Substitutions in an antibody Fv against a Marinomonas acetyltransferase

The target is a GCN5-related N-acetyltransferase from Marinomonas.

Target sequence (residues unprefixed): MTPILRTTELIDIDKITALNCMSNPFPWSDRLIKESILNRVSWVLESTSNDSDDGKVVAWLVASSICGQSELELVLVDKAERRKGYAESLLLVWKQWALEHQHDELQLEVRESNNGAIRLYKKMGFEEVGRRKNYYTNDSGKEAACLMSLFLK

Starting Fv (heavy chain H: and light chain L:, each numbered sequentially): VH: QVQLVESGPEMRKPGESLKISCKTSGYSLLYDNVAWVRQLPGKGLQWMGIIYPLFREARYHPSVQGHVTMSTDSSLTTAYLQWSSLKASDTGIYYCARFRLSYTSDDARFSWGQGTLVTVSS VL: DIQLTQSPDSLAVSLGERATINCKSSQSLLSSRSQKNYLAWYQHKSGQPPKLLFFWASTRASGVSDRFSGSGSGTDFTLTIDNLQAEDVALYYCQHIGYYTGNFGQGTKLEIK

Here is the predicted structure of the unmutated complex.
């Protein structure tokens, strides 16, 4: 079933919390989820089989916006709903929103080991602009962040 | 503000193709939708379906499934309704409409095109 | 698929009197999550696009006279027009506002008696 795109609203907290719990390897706290809905830009993809609001949130993207720059803070896709282009769709929405709101640059940080996400970001036009050693924690210790930017001007 | 402007009246014969348009302004089709509603002679308003431009996918009412195609242009400013083979029973008025659901209710927005008269006769 | 049945199919009411139009849904339109009924009411006059009267069953759209009211919940909904005026002569429709579908009732023709 094709999901519905919506701007995130407070009523979505329970479904976003479920997505975060089940599908985020580094879950956000409930407080951070609530703060993000209130203070950041974000979008949900919502899926239902009954033509009603009794379905679930299958994807969520959150970004900040400061002084013409927007930074991706999280993109989640339900583990059972992956490989359907949902992350790419939400990234496209974010890029369009940033263009309409006069942004110069999109920014993100991603684990250097996350080759799938890095390939997606490059497909979207992001370029690697740096790395930060020992930025992320993993099971075997620490790993670097890959810093990427998409220049809109 | 938000406007939906449809293409002008059309006259066709049965079996001919037709593509009518709904040009939007004041919002982006990327994160919104366009529905099509028709009124056949002597009938009430009939939901035809809705397109979600983000996925380029449409949901059709069963009465028109397989008979019409809904699409958008690459710039996401125009929605289309098209027939590969018109029937006389397709004669009617075709509206495009924007339906936007929001739980905050005051942001619910309903905008309609002016309607396109389609006449299909021998 | 949600089906809406309006009653009556046509209605004649004297100027200044009350007109009542009912809409019955094949399934409940009330969301337990949002507590909103996913139903709208429209007025449709010849040569014009439909005009939204109410959404969420009872929330008045901008520019709609307070002579109109929408009520009901679940499967049974009512549009009421008090102090009927000549300009109220039109077709009236209820619509389910679903995520993927937006089926209309068959319509009710309102005339002056």
């Amino acid at each position: 079933m094709t999901p519905i795109l919506r701007t995130t609203e407070l009523i979505d907290i329970d479904k976003i919390t479920a997505l975060n719990c089940m599908s985020n390897p580094f879950p956000w706290s409930d407080r951070l989820i609530k703060e993000s809905i209130l203070n950041r830009v974000s979008w949900v993809l919502e899926s239902t089989s009954n033509d009603s609001d009794d379905g679930k949130v299958v994807a969520w993207l959150v970004a900040s916006s400061i002084c013409g720059q927007s930074e991706l803070e999280l993109v989640l896709v339900d583990k059972a709903e992956r490989r359907k282009g949902y992350a790419e769709s939400l990234l496209l929405v974010w890029k369009q929103w940033a263009l309409e709101h006069q942004h110069d640059e999109l920014q993100l940080e991603v684990r250097e080991s996350n080759n799938g996400a890095i390939r997606l970001y490059k497909k979207m036009g992001f370029e690697e602009v740096g790395r930060r050693k020992n930025y992320y924690t993993n099971d075997s210790g620490k790993e670097a962040a890959c810093l990427m930017s998409l220049f809109l001007k | 503000q938000v406007q939906l402007v449809e293409s002008g009246p059309e006259m066709r014969k049965p079996g001919e193709s037709l593509k009518i348009s709904c040009k939007t302004s004041g919002y982006s089709l990327l994160y919104d939708n366009v529905a099509w509603v028709r009124q056949l002679p002597g009938k009430g308003l009939q939901w035809m379906g809705i397109i979600y431009p983000l996925f380029r996918e449409a949901r059709y009412h069963p009465s028109v499934q397989g008979h019409v195609t809904m699409s958008t242009d690459s710039s996401l400013t125009t929605a289309y309704l098209q027939w590969s083979s018109l029937k006389a029973s397709d004669t009617g008025i075709y509206y495009c409409a924007r339906f936007r659901l929001s739980y905050t209710s005051d942001d619910a927005r309903f905008s309609w095109g002016q309607g396109t008269l389609v006449t299909v006769s021998s | 698929d949600i089906q809406l049945t309006q009653s009556p199919d046509s209605l004649a009411v004297s100027l200044g009197e009350r007109a009542t139009i009912n809409c019955k849904s094949s399934q409940s339109l009330l969301s337990s999550r949002s507590q909103k009924n996913y139903l709208a009411w429209y007025q449709h006059k010849s040569g014009q696009p439909p005009k939204l009267l109410f959404f969420w069953a009872s929330t008045r759209a901008s520019g709609v006279s307070d002579r109109f009211s929408g009520s009901g919940s679940g499967t049974d909904f009512t549009l009421t027009i008090d102090n009927l005026q000549a300009e109220d002569v039109a077709l009236y429709y209820c619509q389910h506002i679903g995520y993927y579908t937006g089926n209309f009732g068959q319509g009710t023709k309102l005339e002056i008696k």

All structures and outcomes here are computed predictions, and none has been checked by experiment.

1. Q: What follows from Y to F at position H:31 together with Y to K at position H:103? H:Y31 touches V93 and hydrogen-bonds to E100, while H:Y103 rests on R6, E9 and I11 and bonds to E9 through its backbone. A: Predicted affinity is higher, and this design becomes the baseline. H:F31 gives up the E100 bond and lies against V93, Q96 and W97. H:K103 keeps the backbone bond and forms salt bridges with E46 and D53, despite the positive R6 and K15 nearby. Closer packing on the helix and charge pairing may both help, but their shares cannot be separated.

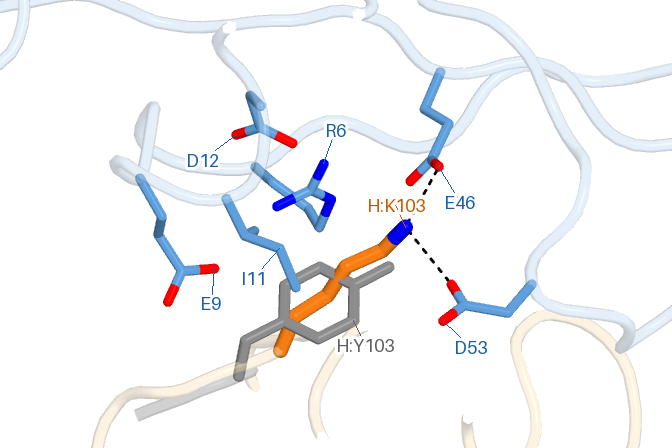
Y to K at position H:103, with the old side chain gray, the new one orange, and target residues including R6, E9, E46 and D53 blue. In every panel, a dashed line is a polar contact in that particular model; a bond that most other predictions lack is treated as absent in the text.

2. Q: What does L to Y at position H:101 do, where the leucine lies against I4 and R6? A: It gives higher predicted affinity and is carried forward. The tyrosine touches the same residues. Elsewhere, H:T104 settles against E9 and L:Y99 bonds to the backbone of P3, while H:Y52 and H:F55 lose some packing. These mixed shifts do not clearly explain the gain.

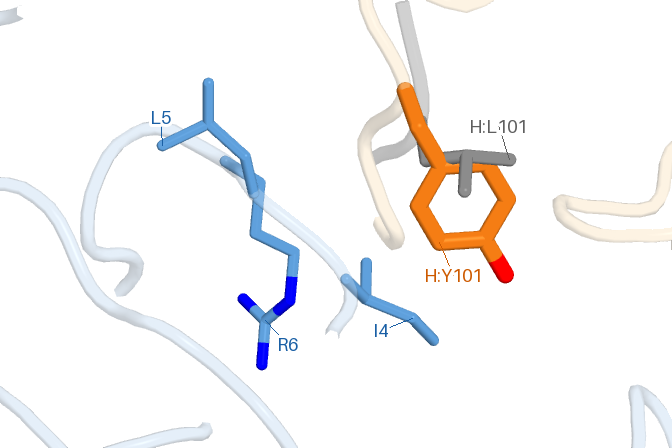
L to Y at position H:101, beside target I4, L5 and R6.

3. Q: How does the design fare with E to S at position H:57 and Y to I at position L:100? H:E57 hydrogen-bonds to T2. L:Y100 touches M1, T2, T48, N50 and D51, with hydrogen bonds to T2 and D51. A: Predicted affinity is much lower, so the baseline stays. The Fv shifts on the target, and neither new residue keeps a lasting contact. Losing the hold on the target's N-terminus is a likely cause, though either substitution could be responsible.

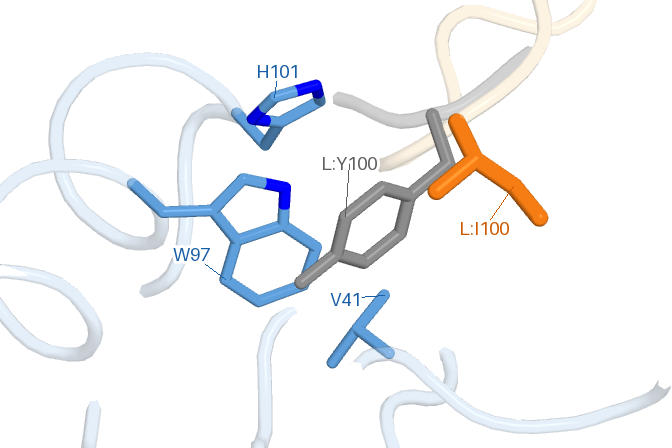
Y to I at position L:100, with the old binder overlaid on the new placement near target V41, W97 and H101.

4. Q: What about Y to F at position H:101 with R to Y at position L:33? H:Y101 touches I4 and R6. L:R33 bonds to the backbone of I11 and forms salt bridges with D12, E46 and D54, close to the positive R6 and K15. A: The pair has higher predicted affinity and sets a new baseline. H:F101 keeps the same partners, and L:Y33 retains the backbone bond while lying against I11, K15 and D54. A neutral ring may relieve enough repulsion to offset the lost salt bridges, but neither substitution is tested alone.

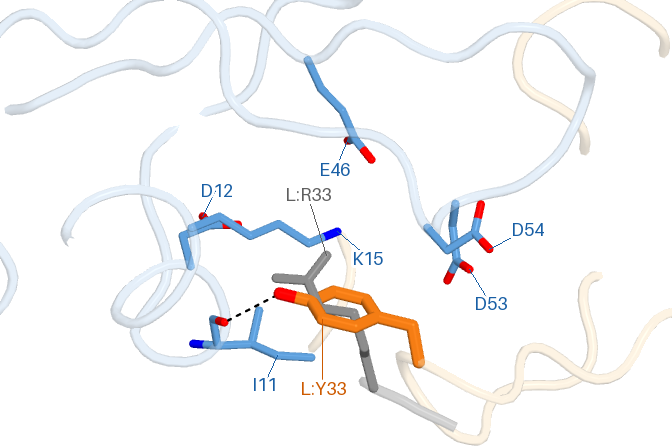
R to Y at position L:33, among target I11, D12, K15, E46, D53 and D54.

5. Q: What is the effect of Y to L at position L:99? The tyrosine contacts I4, E46, T48 and D53, hydrogen-bonds to E46, and bonds to D51 through its backbone. A: Predicted affinity is lower, and the tyrosine stays. L:L99 touches I4 and D51 and keeps the backbone bond, but no longer reaches E46, T48 or D53. This lone substitution suggests that the ring's reach and its hydroxyl suit this acidic patch better than a purely nonpolar side chain.

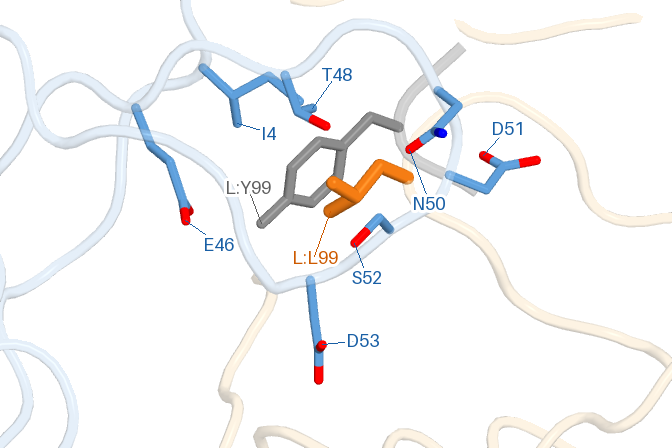
Y to L at position L:99, with target I4, E46, T48, D51 and D53.

6. Q: What comes of F to L at position H:55 plus S to G at position H:102? H:F55 sits against T2, P3, L45 and Y86, and H:S102 hydrogen-bonds to E9. A: The result is much lower predicted affinity, and neither is kept. The Fv cannot be placed reliably, so its new contacts are unknown. Leucine may fill the ring's site poorly, and glycine removes a hydroxyl and may loosen the loop.

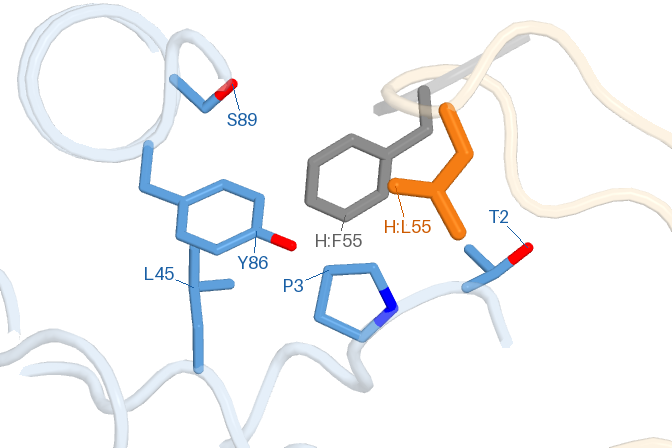
F to L at position H:55, overlaid on the baseline complex near target T2, P3, L45 and Y86.

7. Q: How do L to I at position H:30 and F to G at position H:101 compare with the baseline? H:L30 touches L92, V93 and Q96, and H:F101 touches I4 and R6. A: Predicted affinity is about unchanged, and the baseline stands. H:I30 keeps the same helix contacts, whereas H:G101 only grazes L5 and R6. The light chain gains hydrogen bonds to D12 and loses others to D53 and E46. The ring at H:101 seems dispensable in this setting, though the isoleucine or the rearranged bonds could mask a cost.

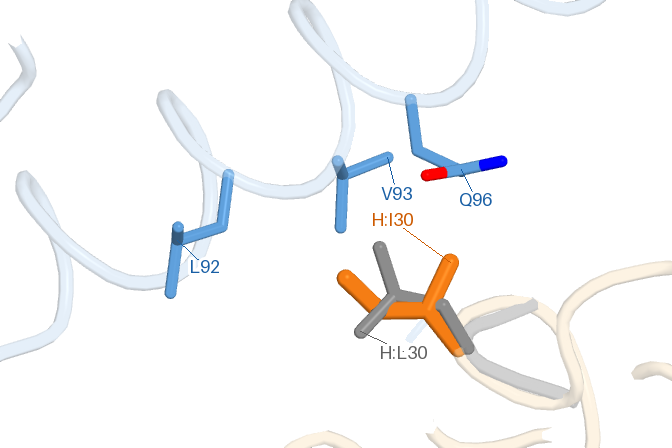
L to I at position H:30, against target L92, V93 and Q96.

8. Q: What happens with S to N at position H:28 and Y to V at position L:38? H:S28 touches Q96, while L:Y38 lies against D53 and hydrogen-bonds to it. A: This design is set aside with much lower predicted affinity. No dependable model of the complex emerges. Valine is short and has no hydroxyl to offer D53, which is a plausible cause, but the asparagine may also contribute.

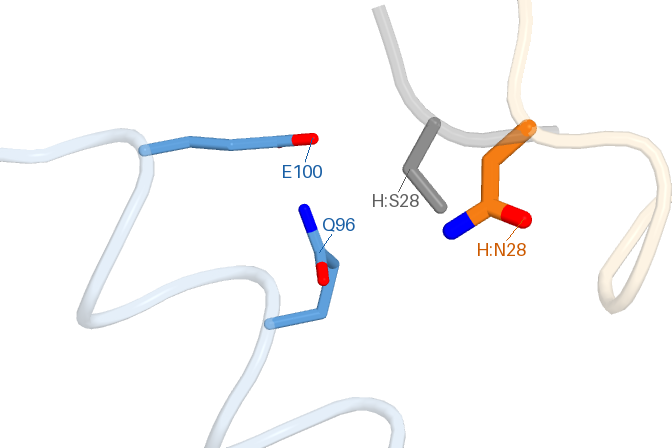
S to N at position H:28, near target Q96 and E100.

9. Q: Where do R to Y at position H:59 and Y to D at position L:100 lead? H:R59 touches M1, and L:Y100 spans M1, T2, I4, T48, N50 and D51. A: They lead to much lower predicted affinity and are dropped. The placement of the Fv is too uncertain to assign contacts. Aspartate would remove a broad ring and bring negative charge near D51. Both designs that replace L:Y100 fare badly, which points to a need for the tyrosine, although each carries a second substitution.

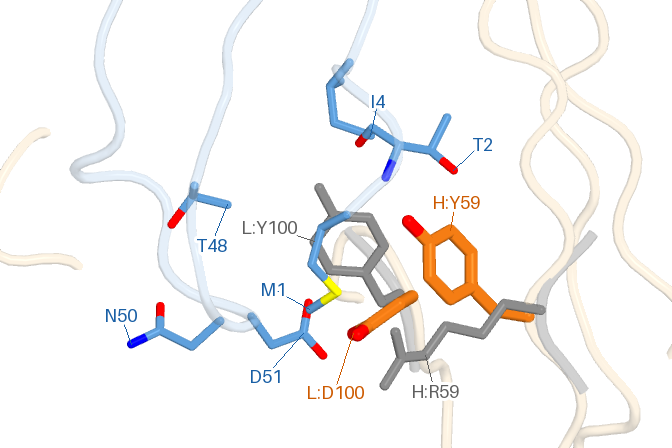
Y to D at position L:100 and R to Y at position H:59, overlaid on the baseline complex near target M1, T2, I4, T48, N50 and D51.

10. Q: What results from S to Y at position H:28 with Y to K at position L:99? H:S28 touches Q96, and L:Y99 contacts I4, T48 and D53 and bonds to E46. A: Predicted affinity is much lower, leaving the baseline in place. H:Y28 only brushes Q96 and E100. L:K99 forms a salt bridge with E46 but loses I4 and D53, and H:F101 comes away from I4 and R6. As with leucine at L:99, the missing ring may matter, and a new salt bridge does not rescue this pair.

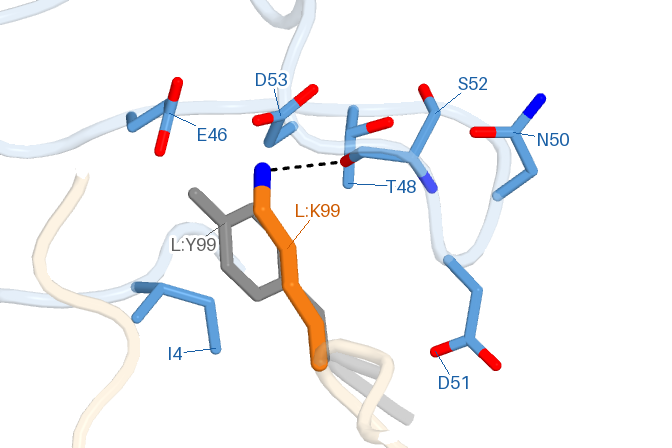
Y to K at position L:99, with target I4, E46, T48, D51, S52 and D53.

11. Q: How does the Fv respond to F to L at position H:31 and Y to L at position L:33? H:F31 touches V93, Q96 and W97. L:Y33 touches I11, K15 and D54 and bonds to the backbone of I11. A: With both leucines, predicted affinity is much lower, so the rings are retained. H:L31 reaches only V93 and L:L33 only I11, and H:F101 again loses its packing. The smaller side chains probably cover too little surface at one or both sites.

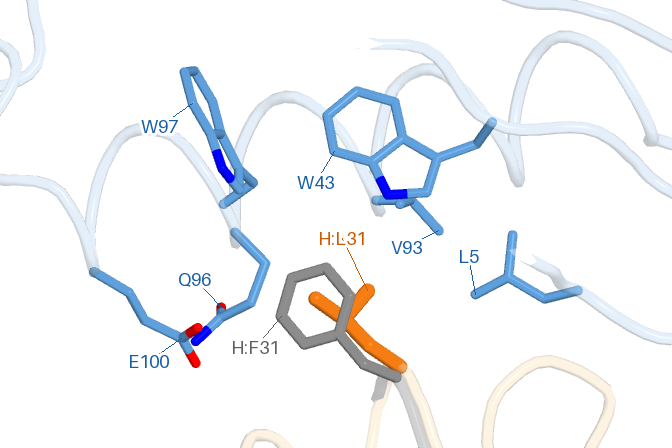
F to L at position H:31, near target residues including V93, Q96 and W97.

12. Q: What do L to K at position H:30 and L to Y at position H:54 bring? H:L30 rests on L92, V93 and Q96, and H:L54 on L5, S89 and V93. A: Much lower predicted affinity follows, and both leucines stay. The model finds no trustworthy arrangement of the partners. This largely nonpolar patch may disfavor a charge at H:30, lack room for a ring at H:54, or both.

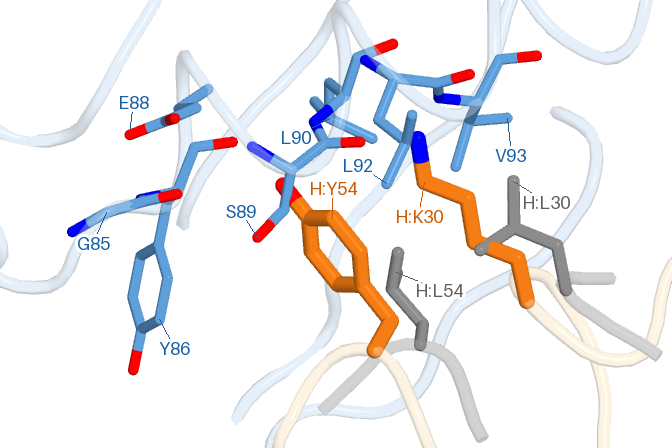
L to Y at position H:54 and L to K at position H:30, overlaid on the baseline complex near target Y86, S89, L92 and V93.

13. Q: What does E to P at position H:57 do, given that the glutamate hydrogen-bonds to T2? A: On its own it makes predicted affinity much lower, and it is not kept. The complex is too uncertain to show new contacts. Proline cannot make that hydrogen bond and may distort the loop carrying H:L54 and H:F55. The earlier design with serine here also loses the T2 bond, consistent with a role for it.

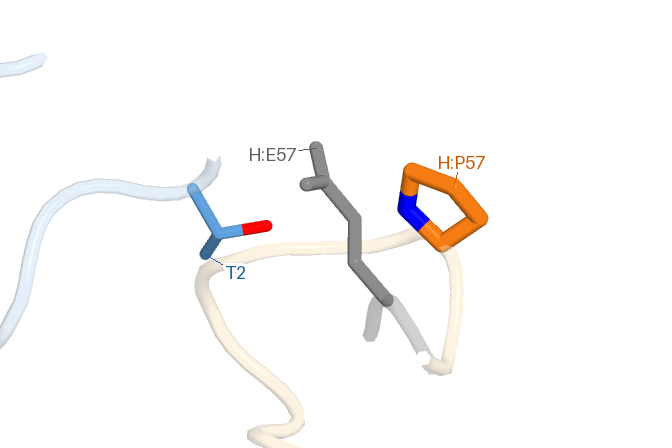
E to P at position H:57, overlaid on the baseline complex beside target T2.

14. Q: What is the outcome of L to V at position H:30 with G to L at position L:98? H:L30 touches L92, V93 and Q96, while L:G98 makes only glancing contact with D51. A: Predicted affinity comes out much lower, and the baseline holds. Without a reliable structure, contacts cannot explain this. Leucine may crowd the loop bearing L:Y99 and L:Y100, or valine may fall short of the helix that leucine and isoleucine both reach.

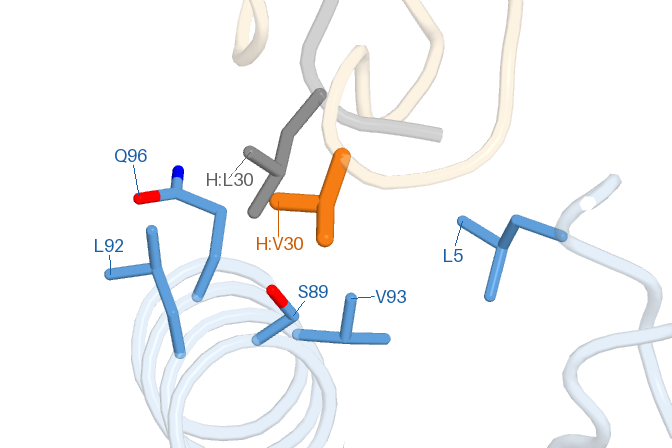
L to V at position H:30, overlaid on the baseline complex near target L92, V93 and Q96.

The best overall is design 4, with much higher predicted affinity than the start and a confidently modelled interface. It carries Y to F at position H:31, L to F at position H:101, Y to K at position H:103 and R to Y at position L:33.

Final sequence: VH: QVQLVESGPEMRKPGESLKISCKTSGYSLLFDNVAWVRQLPGKGLQWMGIIYPLFREARYHPSVQGHVTMSTDSSLTTAYLQWSSLKASDTGIYYCARFRFSKTSDDARFSWGQGTLVTVSS VL: DIQLTQSPDSLAVSLGERATINCKSSQSLLSSYSQKNYLAWYQHKSGQPPKLLFFWASTRASGVSDRFSGSGSGTDFTLTIDNLQAEDVALYYCQHIGYYTGNFGQGTKLEIK

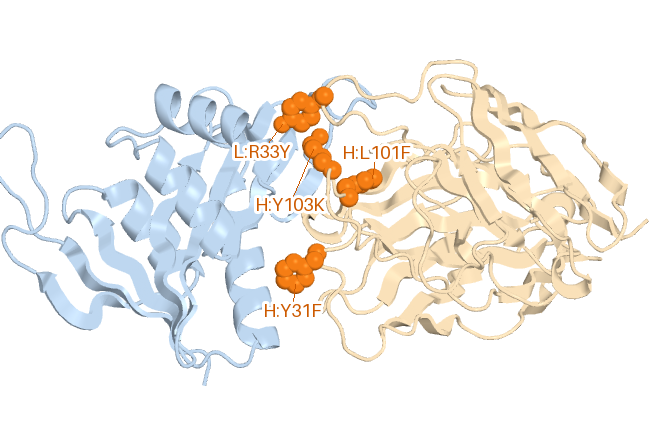
The final complex, with the target pale blue, the binder pale orange and the side chains that differ from the start as orange spheres.

Along the target helix from S89 to W97, the predictions favor nonpolar side chains: phenylalanine at H:31, leucine at H:54, and leucine or perhaps isoleucine at H:30. At the N-terminus they favor the rings of H:F55 and L:Y100, with H:E57 bonding to T2. Around the acidic E46 and D53, they favor lysine at H:103 and hydrogen-bonding tyrosines at L:99 and L:38. A neutral tyrosine at L:33 suits the mixed charges near K15, and H:S102 through H:S105 supply hydrogen bonds to E9. H:101 accepts a ring but may not require one.

The predictions argue most directly against leucine at L:99 and proline at H:57, each tested alone. Paired substitutions also caution against shrinking the rings at H:31, H:55, L:33, L:38 and L:100, placing charge at H:30, or adding bulk at H:54 or L:98.